Fitting a helical minibinder to a probable chorismate pyruvate-lyase

A surface that mixes oily side chains with charged ones asks a binder to cover the first without stranding the second away from water or a countercharge. The site considered here, on a probable chorismate pyruvate-lyase, is such a surface: leucine, valine, phenylalanine and proline lie among arginines and an aspartate.

Target sequence: MTRAVREAARRWQRAPGSLTQRLFAWGGEVRVQRLVQAVQPLLPGEAADLGVAPGTRCLVREVVLRVGDAPVVWARSVAPASSLQGPWKALAGLGQRPLAALLFVDPRVSRTPLAAHWHGRGSVWHHRADEAWRAAAGQPWPANVVAARSSVFTRGGVPLRVFEAFVPGISGPLMR

Starting minibinder, 72 residues: DEEFYDLVVKALSKIMKFREGSKNYEILMELLKKIYILGDDAEDEKELELAKKLMKILIKIVDIELEKEENN

Computed backbone of the complex, before any changes:
């Protein structure tokens, strides 16, 4: 990864707000392709970020966001399954709607600072990105490193972790 | 309710076309957030239908204001 590409990814990882909001602001149609919505095992680091025991039953939602026909973001959201009857009930019925857009409009939701992630080939996270991209785009993740960001949203004391990974080619326009 | 959230996303995408920090952006975003709470917290069909009607009115106002800026 060149220095210029890494610096662009860092700017994106630090950009305020949601990528979904920025894609809406471009006037382009953002399409959501749902890949997973089910109770599933958490990936490394998720339980700690949520503040739950590793075996806690959590709803997992994975999507790929598309601008036009181009897949550009792999997003993974996780929340305790018990929260589906409370603050995060919208997650259960979200369908093809972009979750991050709804989180932006809800004034009762708070968010932790963005955390940056760099997952190399061979990691569990890179493997999951490969699986998601194969399902959505017919190819594995198009880079040796998954550059991503995450934060934890909280409403009524109940956490929801959102993880967003960008393909390298999109980060430049979003950083302007 | 699926329709309500569809309307919220539609309104948001339109309001985001205004310059962030502009008067229209700030006023219309504040209205969106207030109506969102009404619909998200709705406890019966009457409350939910009111929130949907308010969201549709907001979208019409946003469309009018966007047309004004396009004609400048």
């Amino acid at each position: 990864m060149t220095r210029a590409v890494r610096e662009a990814a860092r700017r994106w990882q630090r950009a305020p707000g949601s990528l979904t909001q920025r894609l809406f602001a471009w006037g382009g149609e953002v399409r959501v392709q749902r890949l997973v919505q089910a109770v599933q095992p958490l990936l490394p680091g998720e339980a700690a970020d949520l503040g739950v025991a590793p075996g806690t039953r959590c709803l997992v939602r994975e999507v790929v966001l598309r601008v036009g026909d181009a897949p550009v973001v792999w997003a993974r959201s996780v929340a305790p399954a018990s929260s589906l009857q409370g603050p995060w009930k919208a997650l259960a019925g979200l369908g093809q709607r972009p979750l991050a857009a709804l989180l932006f409009v809800d004034p009762r939701v708070s968010r932790t600072p963005l955390a940056a992630h760099w997952h190399g080939r061979g990691s569990v996270w890179h493997h999951r990105a490969d699986e998601a991209w194969r399902a959505a785009a017919g190819q594995p993740w198009p880079a040796n490193v998954v550059a991503a960001r995450s934060s934890v949203f909280t409403r009524g004391g109940v956490p929801l972790r959102v993880f967003e990974a960008f393909v390298p080619g999109i980060s430049g326009p979003l950083m302007r | 309710d699926e329709e309500f959230y569809d309307l919220v996303v539609k309104a948001l995408s339109k309001i985001m076309k205004f310059r962030e920090g502009s008067k229209n952006y700030e006023i219309l975003m504040e209205l969106l957030k207030k109506i969102y709470i009404l619909g998200d917290d709705a406890e019966d069909e009457k409350e939910l239908e009111l929130a949907k009607k308010l969201m549709k009115i907001l979208i019409k106002i946003v469309d009018i204001e966007l047309e004004k800026e396009e004609n400048n």

All structures and changes in binding described here are computed, not measured. The binder's first helix lies against target residues including Phe24, Arg97, Ala101 and Leu102, and its second runs along the stretch from Phe104 to Arg108. Each candidate is made from the current lead, initially the starting design, and compared with it.

The first candidate carries Asp41→Tyr, replacing a second-helix carboxylate that forms salt bridges with the target's Arg108 and Arg155. This is predicted to make it bind much worse, and it is set aside. No reliable bound arrangement emerges, but a neutral ring cannot supply the charge pairing that probably anchors this end of the helix.

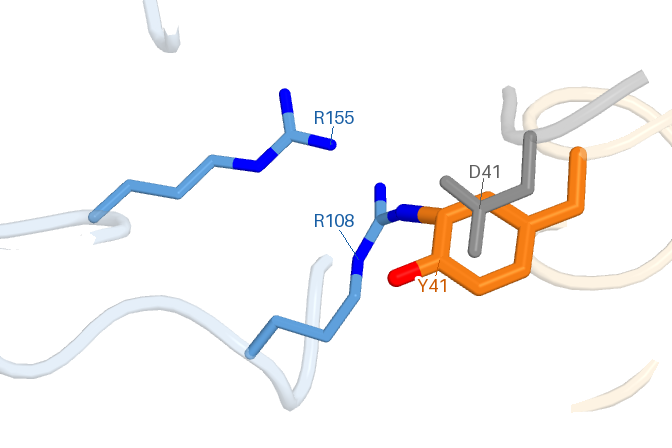
Asp41→Tyr beside target Arg108 and Arg155, with the old side chain gray, the new one orange and target residues blue. Only one of the repeated predictions is pictured each time, with dashes for its possible hydrogen bonds; the text goes by what most predictions agree on, which may be fewer bonds.

The next combines Leu32→Met and Lys33→Ser. Both original residues rest on the target's Val105, and the lysine also meets Pro107. Grafting the pair onto the lead loosens its predicted grip. Met32 still touches Val105, while Ser33 hydrogen-bonds to that residue's backbone and touches Pro107. The new bond may not repay the loss of lysine's long hydrocarbon stem, although the methionine could also be responsible.

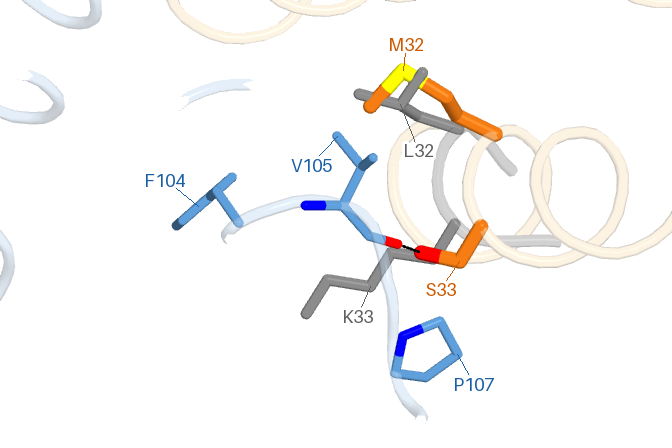
Leu32→Met and Lys33→Ser with target Phe104, Val105 and Pro107.

Lys33→Pro and Asp41→Met together alter the lysine on Val105 and Pro107 and the aspartate paired with Arg108 and Arg155. The computed result is a large loss of binding. Pro33 keeps only the Pro107 contact, and Met41 merely grazes Arg108. Lost packing, lost charge pairing and distortion of the helix by proline are all plausible causes.

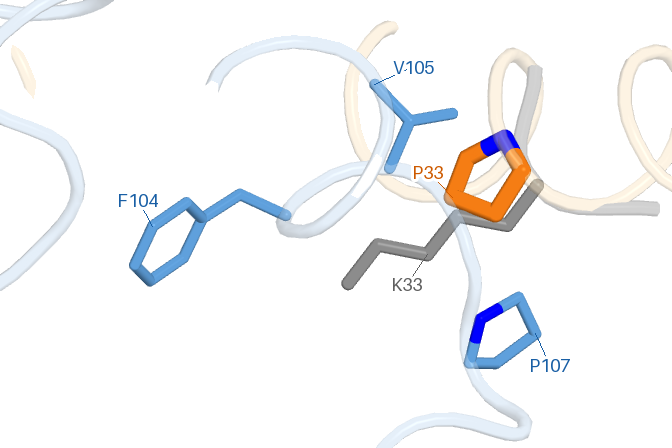
Lys33→Pro with target Phe104, Val105 and Pro107.

In the first helix, Leu12→Tyr enlarges a side chain that sits on the target's Ala101 and Val105. Predicted binding improves, and this candidate becomes the lead. The tyrosine keeps that packing and adds a hydrogen bond to target Ser18, suggesting that a ring with a polar tip suits this spot. Contacts shift elsewhere too. Binder Met16 gains Thr20, Lys17 settles on Phe24 and Glu20 pairs with Arg22, while binder Tyr5 and Val8 leave Leu102 and Ser13 leaves Phe24.

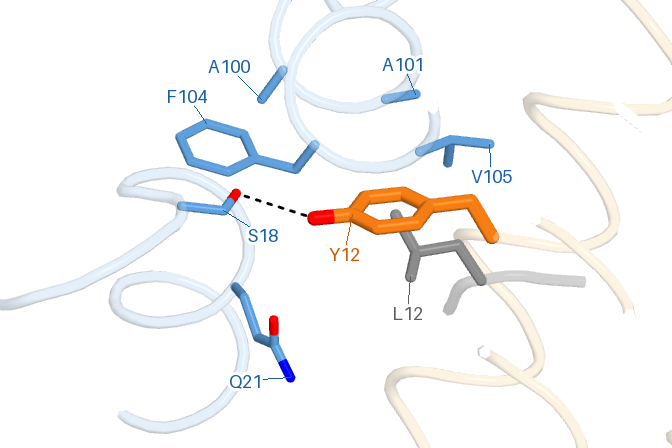
Leu12→Tyr with target Ser18, Ala101, Val105 and their neighbors.

Lys33→Glu reverses the charge of a residue that lies against Val105 in this lead. The replacement is expected to be strongly detrimental to binding and is dropped. Glu33 touches Pro107 instead of Val105. It probably covers the valine poorly, and its negative charge may be unwelcome near the target's Asp106.

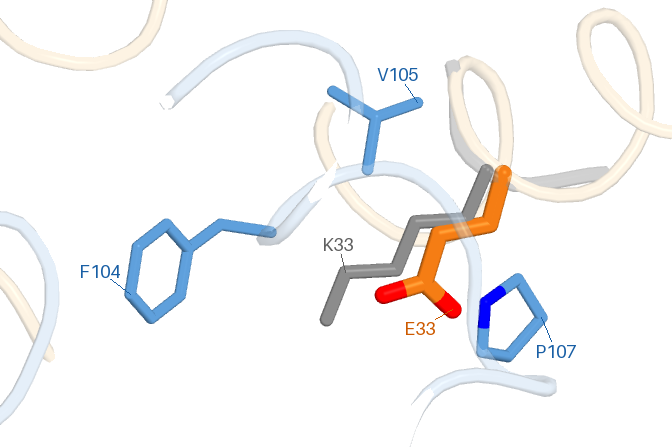
Lys33→Glu with target Phe104, Val105 and Pro107.

Tyr36→Lys exchanges a ring lying across target Val105 and Asp106 for a flexible cation. The modelled candidate binds far worse. Lys36 retains those contacts and even forms a salt bridge with Asp106, but it also approaches the like-charged Arg155. Binder Asp40 loses its bridge to Arg108, while Tyr5 picks up Leu94 and Leu102. An added positive charge apparently disturbs this arginine-rich corner, and a thin chain may be a poor substitute for the ring.

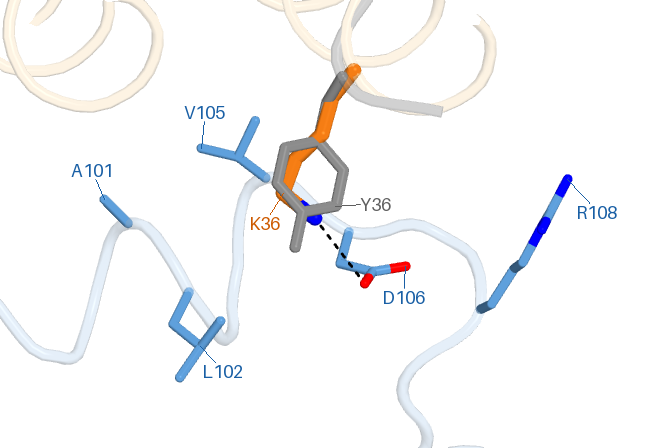
Tyr36→Lys with target Val105, Asp106 and Arg108.

Met16→Tyr and Leu32→His come next, at binder positions that touch Thr20 and Gln21, and Val105, respectively. Adding them sharply weakens the predicted hold on the target, and no dependable complex is obtained. The rigid tyrosine may not fit where methionine does, or histidine may be too polar for the valine.

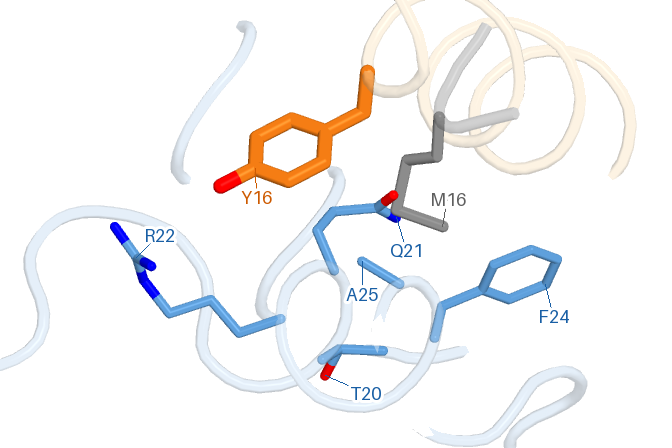
Met16→Tyr with target Thr20, Gln21, Arg22, Phe24 and Ala25.

Another candidate pairs Val8→Trp with the reversion Tyr12→Leu. Binder Val8 touches Val105, while Tyr12 rests on Ala101 and Val105 and bonds to Ser18. The prediction is a large loss, with the binder's placement uncertain. Leucine gives up the hydroxyl, but the starting design docks with leucine here, so crowding by tryptophan probably contributes.

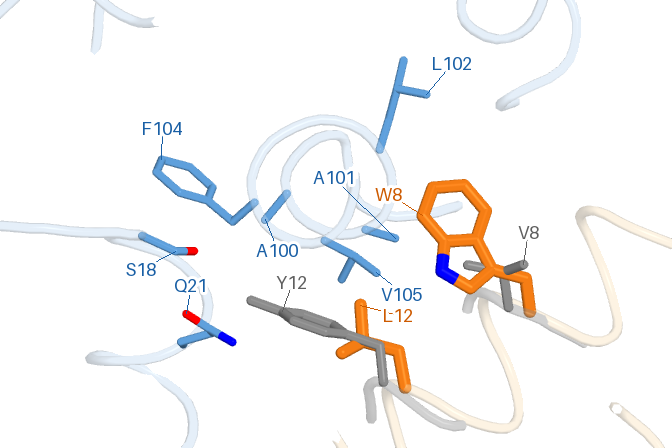
Val8→Trp and Tyr12→Leu with target Ser18, Ala101, Leu102 and Val105.

Leu32→Lys and Ile37→Glu put charges on binder positions that cover Val105 and Pro107. Computed binding deteriorates greatly, again without a trustworthy structure. Either charge could be costly to shield from water against these nonpolar partners.

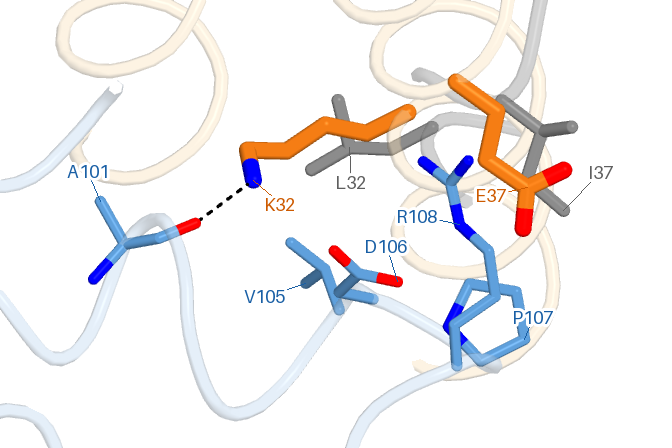
Leu32→Lys and Ile37→Glu with target Val105, Asp106, Pro107 and Arg108.

Leu32→Val and Lys33→Glu change neighboring residues that both contact Val105. The combination is predicted to be highly detrimental, and yields no well-defined complex. Glu33 alone already carries a large penalty, so little can be concluded about the shorter valine.

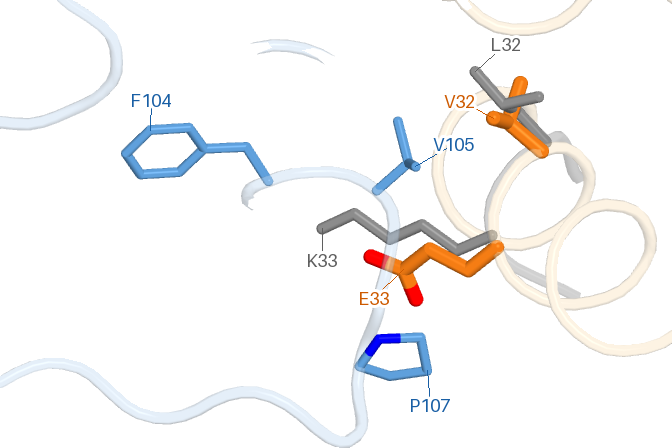
Leu32→Val and Lys33→Glu with target Phe104, Val105 and Pro107.

Lys17→Trp is combined with Asp41→Tyr. In the lead, the lysine lies on target Phe24 and the aspartate pairs with Arg108. The candidate is predicted to bind much worse. Trp17 nevertheless touches Phe24 and Ala25 and makes a backbone hydrogen bond with Arg176, while Tyr41 packs against and hydrogen-bonds to Arg108, which binder Ile37 now also reaches. Given the earlier result for Tyr41, the missing carboxylate is the likelier cause, and the tryptophan's own effect remains unknown.

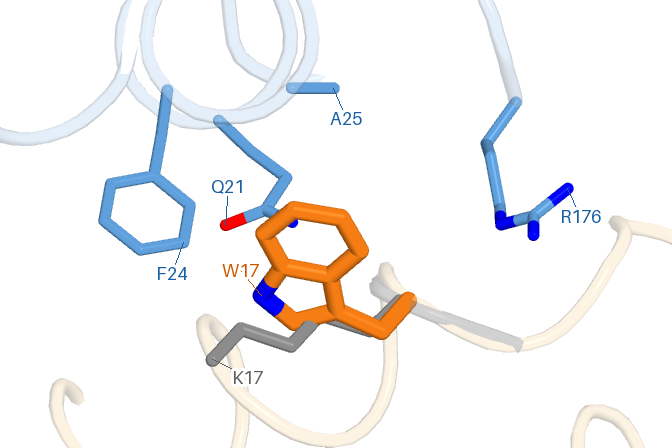
Lys17→Trp with target Gln21, Phe24, Ala25 and Arg176, the old binder superimposed on the new pose.

Glu20→Asp shortens a binder loop residue that forms a salt bridge with target Arg22. The replacement slackens the modelled grip, and the lead stands. Asp20 touches Gln21 and no longer pairs with the arginine. Since the charge is unchanged, insufficient reach is the probable explanation.

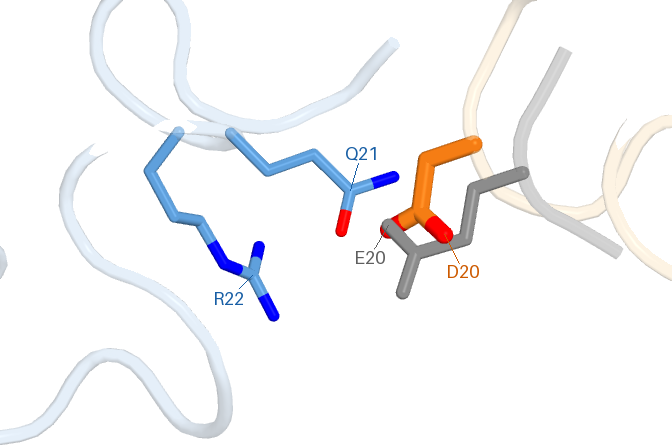
Glu20→Asp with target Gln21 and Arg22.

Glu2→Asp and Tyr5→Met alter the start of the first helix. In the current lead the glutamate has no persistent partner and the tyrosine only brushes target Lys89. The forecast for binding is a gain, and both replacements are carried forward. Asp2 forms a salt bridge with Arg97, Met5 packs on the same arginine, and binder Ile37 gains contact with Arg108. The pair seems to engage both the charged head and the hydrocarbon stem of Arg97, though neither replacement can be credited separately.

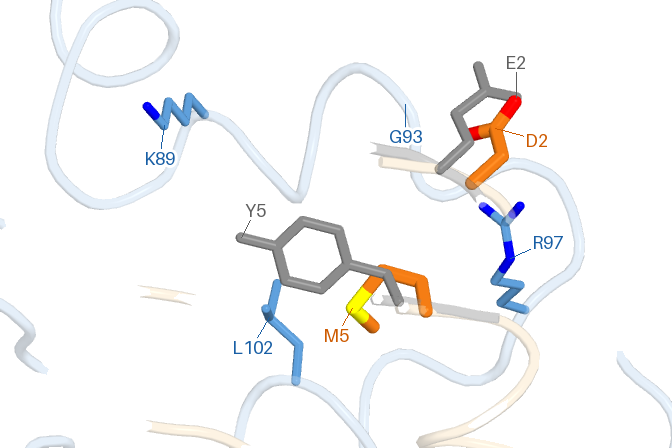
Glu2→Asp and Tyr5→Met with target Lys89, Gly93, Arg97 and Leu102.

Ile37→Pro changes a second-helix residue now resting on target Pro107 and Arg108. Predicted binding improves, giving a new lead. Pro37 keeps the same partners and binder Asp41 regains its bridge to Arg155, while Val8 loses Val105 and Lys33 loses Pro107. Proline usually disrupts helices, but here it may adjust the backbone so that the nearby carboxylate is better placed. The contacts alone do not settle the cause.

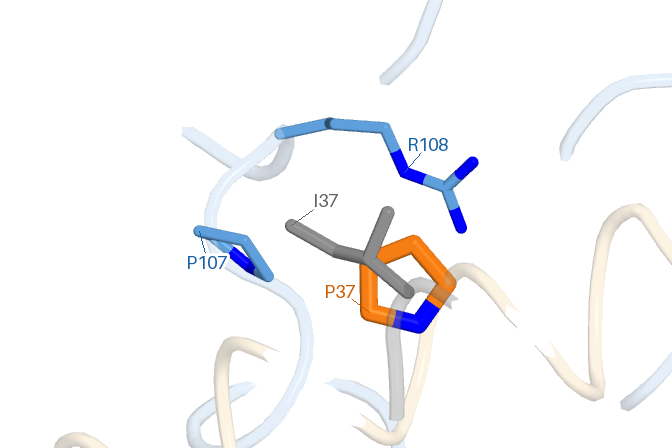
Ile37→Pro with target Pro107 and Arg108.

Val8→Ala and Asp40→Gln replace a valine that scarcely reaches Ala101 and Val105, and an aspartate that bridges to Arg108 and Arg155 despite lying near the target's Asp106. The pair is expected to harm binding severely and is not retained. Neither new residue keeps a lasting contact. The lost salt bridges probably outweigh any relief of repulsion from Asp106, although the alanine's effect is not isolated.

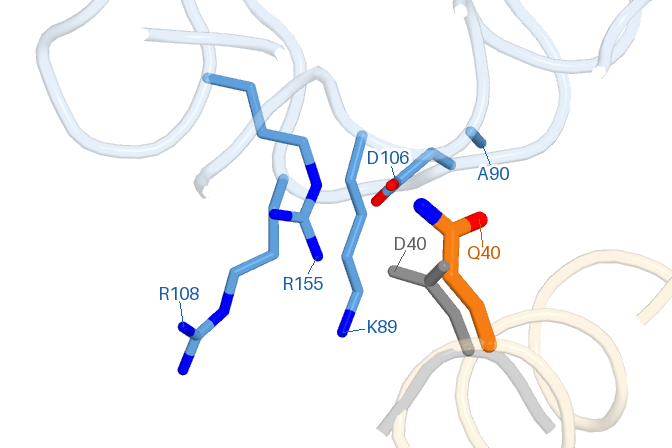
Asp40→Gln with target Asp106, Arg108 and Arg155.

The best design overall therefore carries Glu2→Asp, Tyr5→Met, Leu12→Tyr and Ile37→Pro. It is predicted to bind far better than the starting design, through a confidently modelled interface.

Final sequence: DDEFMDLVVKAYSKIMKFREGSKNYEILMELLKKIYPLGDDAEDEKELELAKKLMKILIKIVDIELEKEENN

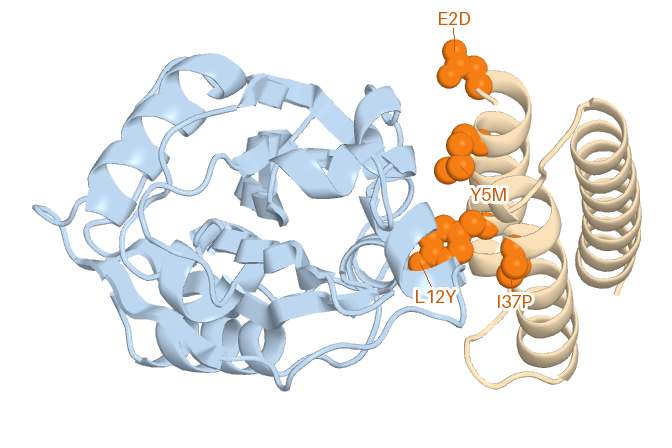
The final complex, with the target pale blue, the binder pale orange and side chains that differ from the start as orange spheres.

For this target, the predictions favor a binder that covers the nonpolar center and meets the surrounding arginines with carboxylates. Around the target's Val105, that means Leu32, the long stem of Lys33, the ring of Tyr36, and Tyr12, which also covers Ala100 and Ala101 and bonds to Ser18. Compact Pro37 suits Pro107 and Arg108. Among the acids, binder Asp40 and Asp41 face Arg108 and Arg155, Asp2 and Asp6 face Arg97 with Met5 packed alongside, and position 20 needs glutamate's length to reach Arg22. Binder Met16, Lys17 and Tyr25 complete the interface around Thr20, Gln21 and Phe24.

The predictions argue against tyrosine at binder position 41, glutamate at 33, lysine at 36 and aspartate at 20. Combined replacements also suggest caution about neutralizing position 40, adding bulk at 8 or 16, and placing polar groups at 32 or 37. A new hydrogen bond or salt bridge offers little predicted benefit here when it costs existing packing or an arginine partner.